The target is a DUF2922 domain-containing protein from Thermanaerovibrio, possibly just one domain of it.

Target sequence: MKTLRMEFSTVEGKKYSVSLPYAKDDLTEAQVRPVMELMVQKGFLAAPVNGVSGCSLVGREVNRLF

Starting nanobody, numbered sequentially along the chain: QVQLVESGGGLVQAGGSLKVSCAASGRTSSIFATAWFRQAPGKEREFVSGILWPGMTLYADSVKGRFTISRDNTKNTVSLQMDSLKPEDTAVYYCAAVVRPRGSLDDVDSYEYWGQGTQVTVSS

This is the structural model for those sequences.
């Protein structure tokens, strides 16, 4: 289980991110990029964006030493 | 611009089932995600489940396999079927929606619209 972090850039140079918890571990750029581009096209973002800037799968690991 | 009304809460015995529903009105075609949160007495409001506009569903670990979220676009309704209920599931269940998300979709602050809540009580 991981969190998918989707990052978008704005015309002002700021970054916006939307994170989906409980994402599959095996997501790829080919699967995610078209969805992000559709989010831009449909206007689901809080500020004017000029495109997608990146995506990452963020995992949480707990290494218990004691 | 979006109004949410929950229904379907009630009292049920442990091991039983209950379905809660969230009816949306207003500019519902603009909704990016609809989610269920719950709040037990003395606890903070926590994410339960969500459904995104293309149909992707999200479940908190504590309810995965027992709860099923679904959407009926003809009625503008999102429902949460809750099976194998436990006393720990007792809470006020809130429907929430977001048009323009930011941050993580399990965070209460990511949601713009909220219903008044419906009580679910699971007796042992």
């Amino acid at each position: 289980m991981k969190t998918l972090r989707m990052e978008f850039s704005t015309v002002e140079g700021k970054k916006y991110s939307v994170s989906l918890p409980y994402a599959k571990d095996d997501l790829t750029e080919a699967q995610v990029r078209p969805v992000m581009e559709l989010m831009v096209q449909k206007g689901f973002l809080a500020a004017p964006v000029n495109g997608v800037s990146g995506c990452s799968l963020v995992g949480r690991e707990v290494n218990r030493l004691f | 611009q979006v109004q949410l009304v929950e229904s379907g809460g009630g009292l049920v015995q442990a091991g039983g089932s209950l379905k809660v529903s969230c009816a949306a009105s207003g500019r519902t075609s603009s909704i990016f995600a609809t989610a269920w949160f719950r709040q037990a007495p003395g606890k903070e409001r926590e994410f339960v489940s969500g459904i995104l506009w293309p149909g992707m569903t999200l479940y908190a670990d504590s309810v995965k396999g027992r709860f099923t979220i679904s959407r009926d676009n003809t009625k503008n309704t999102v429902s949460l079927q809750m099976d194998s209920l436990k006393p720990e599931d007792t809470a006020v269940y809130y429907c929430a929606a977001v048009v323009r998300p930011r941050g993580s979709l399990d965070d209460v602050d990511s949601y713009e619209y909220w219903g008044q809540g419906t009580q679910v009580t699971v007796s042992s």

All the structures and binding effects below are computed predictions, and nothing has been measured.

The first mutant combines F32S in CDR1 with L105A in CDR3, and predicted affinity falls. In the starting design, F32 rests against the target's M39 and F44, while L105 lies against target L20 and shares a backbone hydrogen bond with target S19. The mutant cannot be placed reliably on the target. Both mutations shrink a hydrophobic side chain, so lost packing is a likely cause, and the starting design remains the baseline.

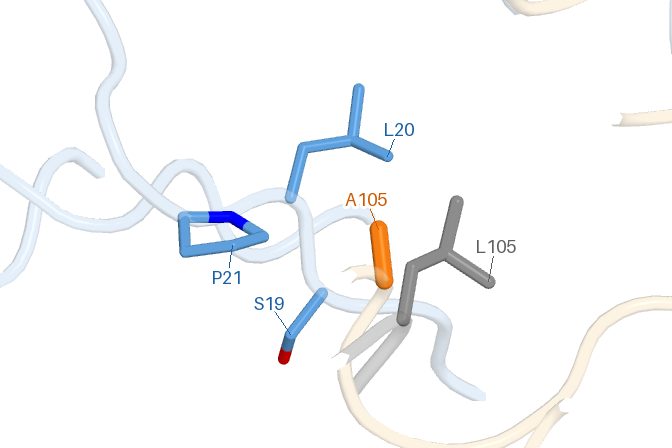
L105A beside target S19, L20 and P21, with the old side chain in gray, the new one in orange and the target's residues in blue. These views use one predicted model apiece and draw its polar contacts as dashes; the text counts only contacts that most of the models share.

P54T in CDR2 together with S104H in CDR3 is expected to help. Position 54 has no stable contact with the target before or after. S104 only grazes the target's S19 and P21, whereas the larger histidine settles against S19. Nearby, the binder's L105 picks up target V18, although W53 loses target L38. Fuller packing along the target's strand may explain the gain, but an indirect effect of T54 is also possible. Both mutations enter the baseline.

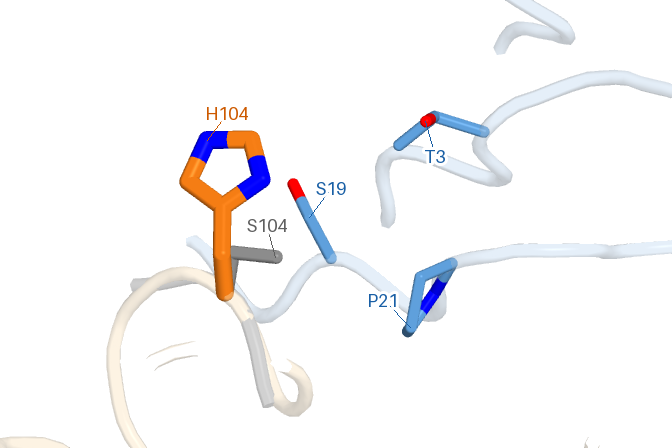
S104H with target T3, S19 and P21.

With L52Y and Y59W in CDR2 plus V99E in CDR3, predicted affinity falls sharply. L52 normally meets the target's L20, while Y59 and V99 just brush target Y22 and F44, respectively. No dependable binding mode emerges for the mutant. Tyrosine may crowd the leucine-to-leucine contact, and glutamate puts a charge near a hydrophobic ring, but the effects cannot be separated.

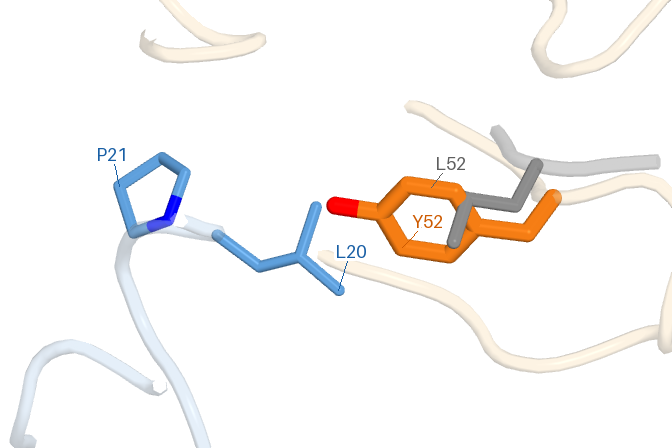
L52Y near target L20 and P21.

Pairing F32Y with the CDR3 mutation R102I is expected to hurt badly. In the baseline, F32 sits on the target's M39 and F44, and R102 leans on target Y16. The mutant's placement is too uncertain to read new contacts from. Tyrosine adds a hydroxyl that could be costly to bury in a greasy patch, though swapping the long, charged arginine for isoleucine may matter as well.

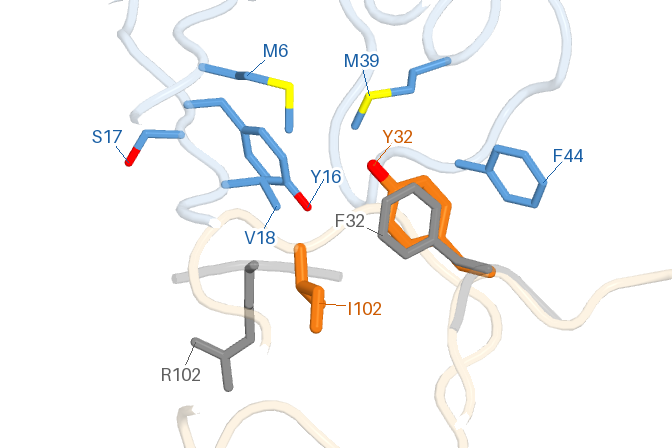
F32Y and R102I laid onto the earlier design's pose, with target residues including Y16, V18, M39 and F44.

W53Y on its own, in CDR2, lowers predicted affinity. The tryptophan spans V35 and M39 on the target's helix and reaches target F44. With tyrosine, the model no longer settles on a convincing complex. Being aromatic is apparently not enough here, and the broad indole ring probably covers this surface better. W53 stays.

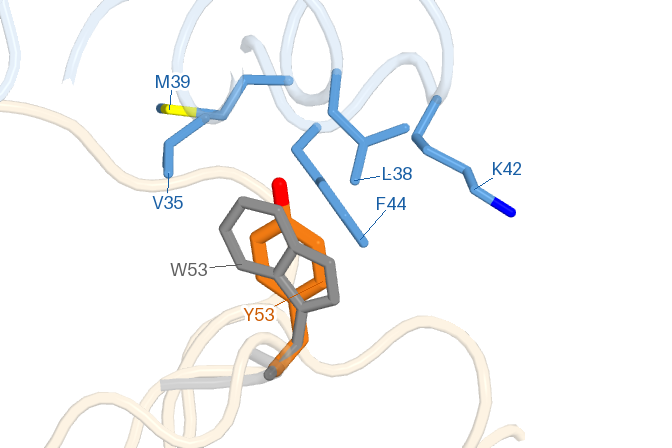
W53Y among target V35, L38, M39, K42 and F44.

For D106I in CDR3, predicted affinity rises substantially. The aspartate touches only the target's P21, but isoleucine reaches target M1 and Y22 too. A branched hydrocarbon plausibly suits these largely nonpolar neighbours better than a carboxylate, which prefers to stay in water. The binder's framework F47 also gains target P21, and H104 now packs on and hydrogen-bonds to target T3. Despite R100 losing target L45 and L105 losing target V18, this mutant becomes the baseline.

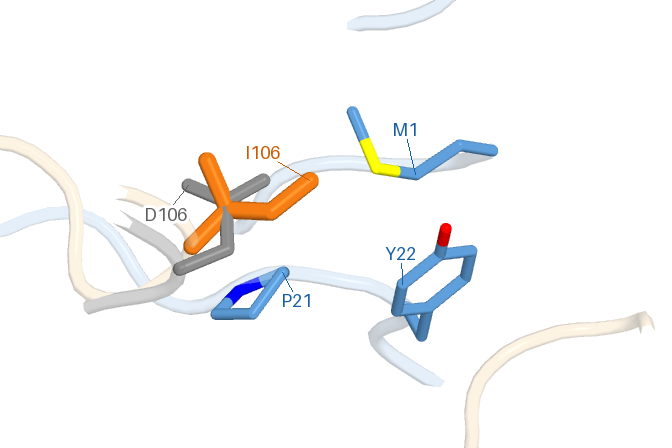
D106I with target M1, P21 and Y22.

The combination of F32I, V99A and H104S is expected to hurt severely. It removes the aromatic ring from the target's M39 and F44, trims a valine that hardly reaches F44, and gives up the histidine that engages target T3, S19 and P21. The resulting complex is poorly defined. Positions 32 and 104 have the most contact to lose, which makes them the likelier culprits.

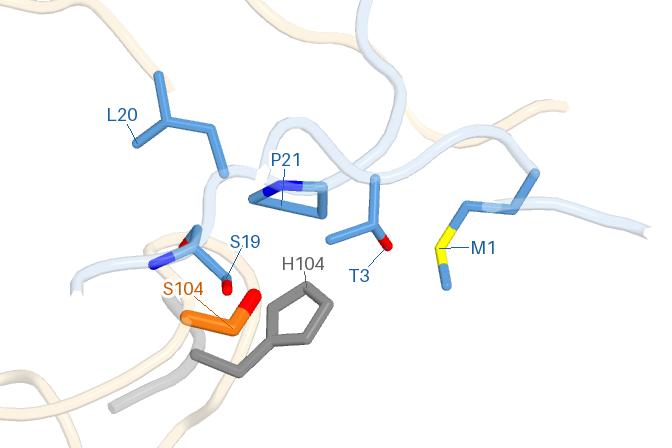
H104S laid onto the earlier design's pose, with target residues including T3, S19 and P21.

Y59F, V99L and L105I together bring a large fall in predicted affinity. Locally, little looks amiss. F59 gains a backbone hydrogen bond to the target's Y22, L99 skims target G43 and F44, and I105 keeps the leucine's backbone bond to target S19 and its packing on L20. The binder's R100 even regains target L45. In the framework, however, F47 loses target P21 and Y22, and A60 loses Y22. That lost packing may outweigh the new hydrogen bond, although no single mutation can be blamed for it.

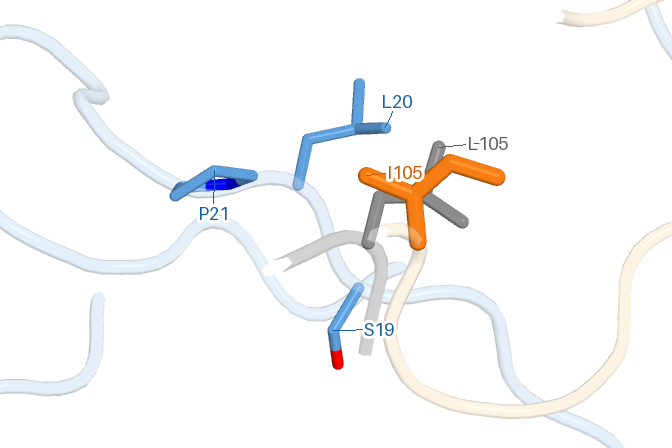
L105I beside target S19, L20 and P21.

V99M alone leaves predicted affinity essentially unchanged. Like valine, methionine makes only glancing contact with the target's F44. Elsewhere, the binder's R100 gains target L45 while W53 loses target K42. Position 99 seems peripheral enough to accept this longer side chain without profiting from it, and the baseline keeps valine.

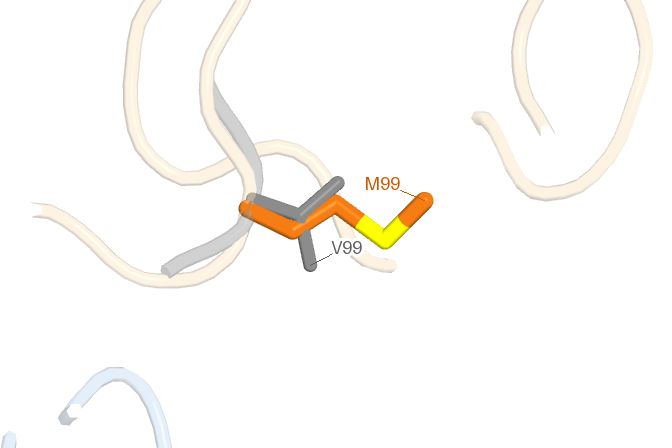
V99M, with no target residue close enough to be drawn.

When F32L is made by itself, predicted affinity falls steeply. The phenylalanine's contacts with target M39 and F44 give way to a complex that cannot be modelled with any certainty. Leucine is hydrophobic too, so the site probably needs the size and flat face of the ring. This change is isolated, which strengthens the suspicion that position 32 contributed to the earlier losses with serine, tyrosine and isoleucine.

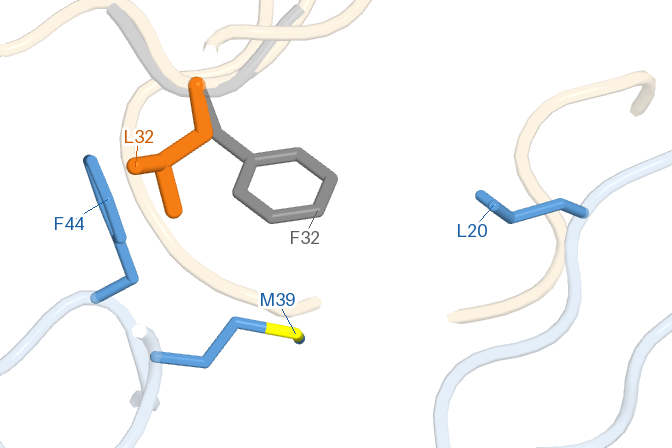
F32L laid onto the earlier design's pose, with target L20, M39 and F44.

A mutant carrying W53S, R102Y and L105R is expected to hurt a great deal. Beforehand, W53 covers the target's V35, M39, K42 and F44, L105 sits on target L20, and R102 only skirts target Y16, S17, V18 and A46. Afterwards, there is no trustworthy docking arrangement. Stripping away the indole and bringing a charge up to L20 could each disrupt hydrophobic packing, so little can be concluded about Y102.

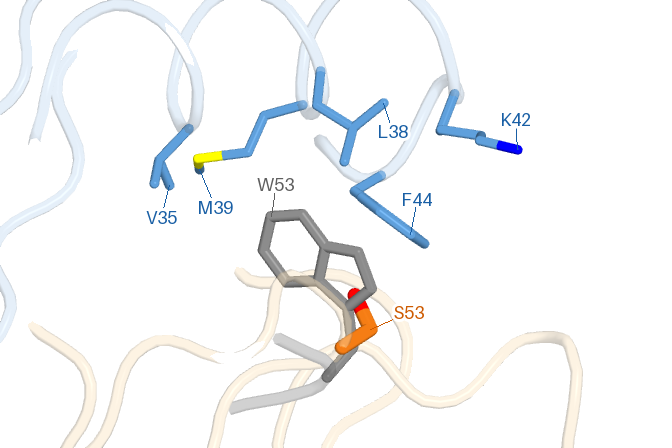
W53S among target V35, L38, M39, K42 and F44.

R100L, P101R and L105I, all in CDR3, send predicted affinity far down. In the baseline, R100 lies against the target's F44 and A46. P101 nestles against target V18 and F44 and makes a backbone hydrogen bond to target Y16, while L105 holds target S19 and L20. The mutant's position on the target is unresolved. A long, charged arginine may fit poorly in the proline's nonpolar spot, but L105I is also suspect, having now appeared in another mutant with a heavy predicted loss.

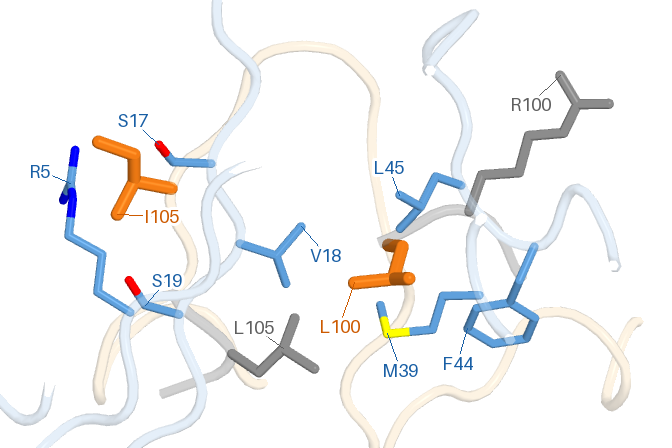
R100L and L105I with target residues including V18, S19, F44 and L45.

Predicted affinity also falls heavily with P101G, G103A and L105R. The baseline uses the backbones of G103 and L105 to hydrogen-bond with the target's S19, and the side chains of P101 and L105 to meet target V18, F44 and L20. The model finds no credible fit for the mutant. Glycine at 101 removes packing and loosens the loop, alanine at 103 restricts the backbone, and arginine at 105 adds charge. Any of these could upset the pairing with the target's strand.

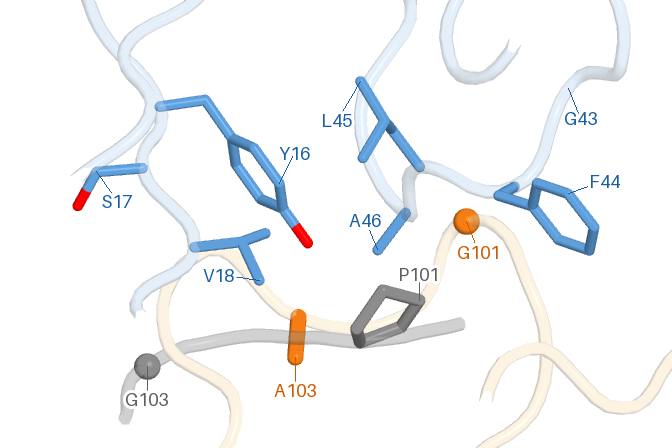
P101G and G103A laid onto the earlier design's pose, with target residues including Y16, V18 and F44.

Y59V, R100H and P101V in combination are expected to help. V59 still only brushes the target's Y22, and H100 keeps target A46 while letting go of F44. V101 retains the backbone bond to target Y16 and the packing on V18, and trades packing on F44 for backbone hydrogen bonds with target F44 and A46. The binder's D61 gains target M1 and R102 gains A46, while W53 loses K42.

Unlike proline, valine has a backbone NH to donate. So do arginine and glycine, so its compact nonpolar side chain may also matter, although those residues came with different companion mutations. None of the present mutations is tested alone, and all three pass into the baseline.

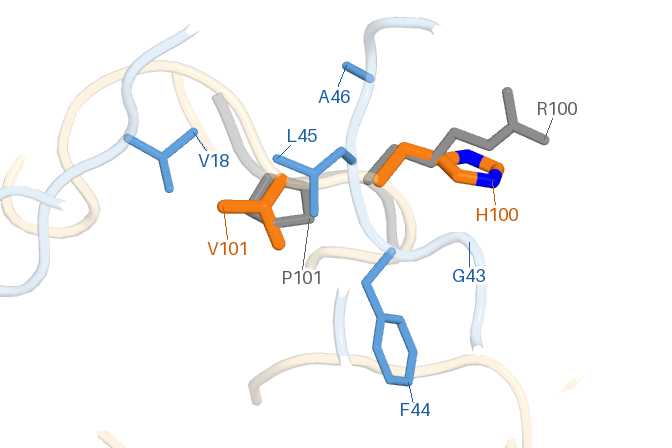
P101V and R100H with target V18, G43, F44, L45 and A46.

The single mutation H104W makes predicted affinity fall markedly. Tryptophan still lies against the target's T3, S19 and P21, but the hydrogen bond to T3 is gone. The binder's F47 and L58 both lose target P21 and D61 loses M1, with W53 picking up target L38. The bulkier ring probably shifts the binder enough to loosen neighbouring contacts, so H104 is retained.

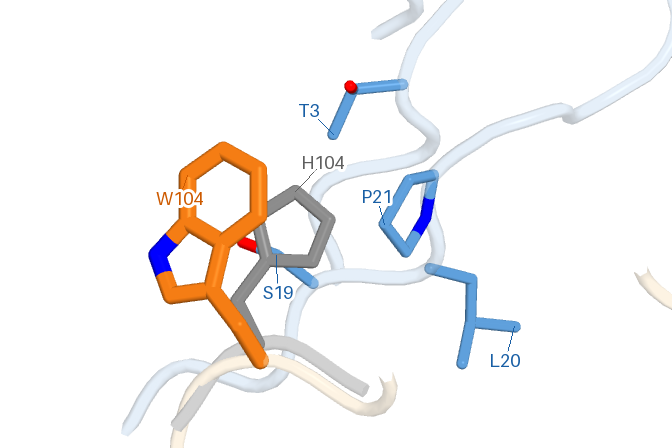
H104W beside target T3, S19, L20 and P21.

I106F is expected to hurt considerably. At this point isoleucine contacts the target's P21 and Y22, whereas phenylalanine keeps only P21. The binder's L105 gains target P21, but D61 loses target M1. Taken with the earlier aspartate, this suggests that shape matters as well as hydrophobicity, with a branched side chain fitting where a rigid ring does not.

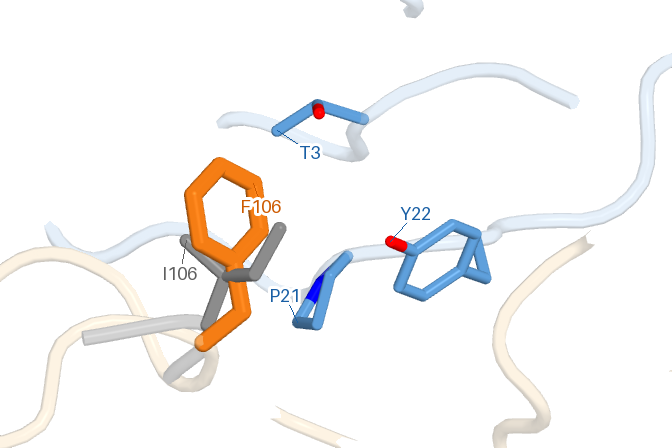
I106F near target T3, P21 and Y22.

H100L makes no appreciable difference to predicted affinity. Leucine rests on the target's A46 just as histidine does, and the only contact lost is between the binder's D61 and target M1. The position appears tolerant, hinting that L100 was not the main problem when it accompanied P101R and L105I, albeit in a different background. The baseline keeps histidine.

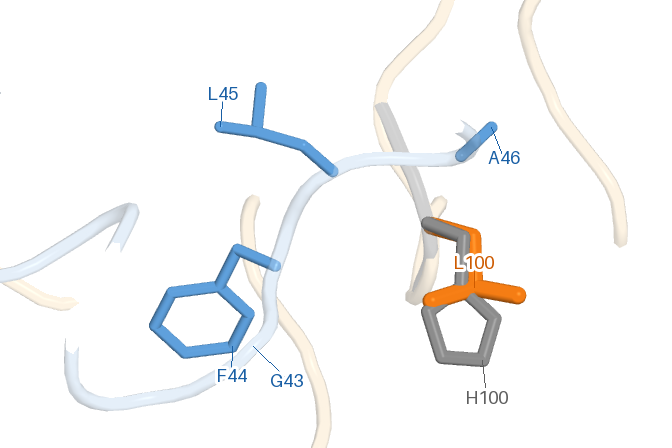
H100L with target G43, F44, L45 and A46.

With V59I and G103L, the fall in predicted affinity is large. V59 has only a faint contact with the target's Y22, while G103 makes a backbone hydrogen bond with target S19. The mutant yields no well-defined complex. Glycine may provide the clearance or backbone angles needed beside the strand, which would also fit the mutant containing G103A. Neither mutant changes position 103 alone, however.

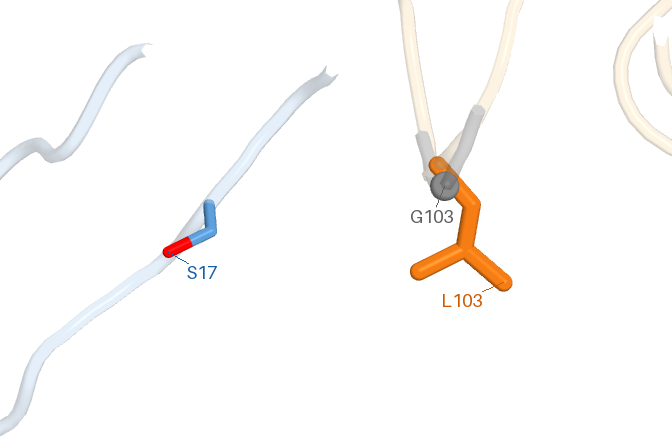
G103L next to target S17.

F32I, L52I and H104S together are expected to hurt greatly. They alter the residue on the target's M39 and F44, the one on target L20, and the one hydrogen-bonded to target T3, and the modelled placement becomes unreliable. F32I and H104S have already appeared together in a large predicted loss, so this says little about isoleucine at 52. The baseline stands.

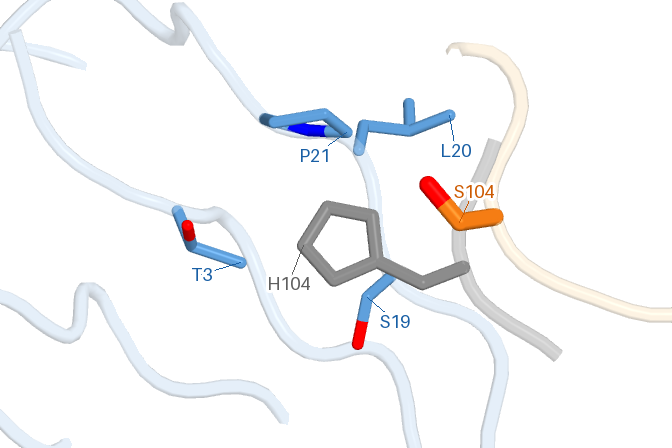
H104S with target T3, S19, L20 and P21.

The best design overall carries P54T, Y59V, R100H, P101V, S104H and D106I. Its predicted affinity is far above that of the starting nanobody, and its interface is modelled with confidence.

Final sequence: QVQLVESGGGLVQAGGSLKVSCAASGRTSSIFATAWFRQAPGKEREFVSGILWTGMTLVADSVKGRFTISRDNTKNTVSLQMDSLKPEDTAVYYCAAVVHVRGHLIDVDSYEYWGQGTQVTVSS

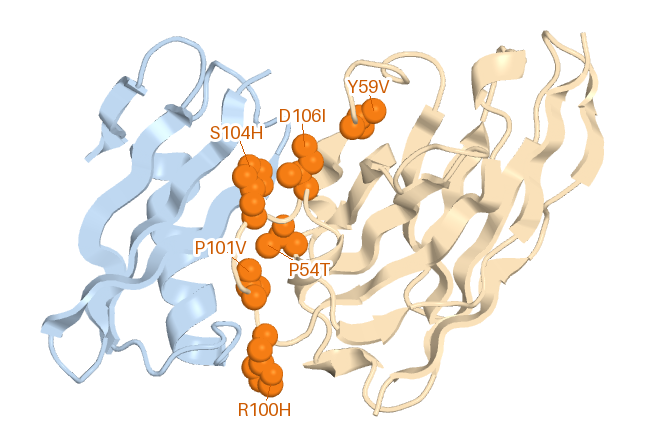
The whole final complex, with the target in pale blue, the binder in pale orange and side chains that differ from the start as orange spheres.

The predictions favor a binder that covers the target's hydrophobic patch around V35, M39 and F44 with large aromatics, specifically phenylalanine at 32 and tryptophan at 53. They also favor a CDR3 that hydrogen-bonds through its backbone to target Y16, S19, F44 and A46. That goes with a compact valine at 101, glycine at 103 and leucine at 105, though the evidence for these comes from combined mutations. Binder L52 and L105 both cover target L20.

Around target T3, P21 and Y22, the preferred residues are histidine at 104, which both packs and hydrogen-bonds, and isoleucine at 106, supported by the binder's F47, L58, A60 and D61. Positions 99 and 100 show some freedom, accepting methionine and leucine, respectively. The changes to avoid are smaller side chains at 32 or 53, bulkier rings at 104 or 106, aspartate at 106, and probably any side chain at 103 or a charge at 101 or 105.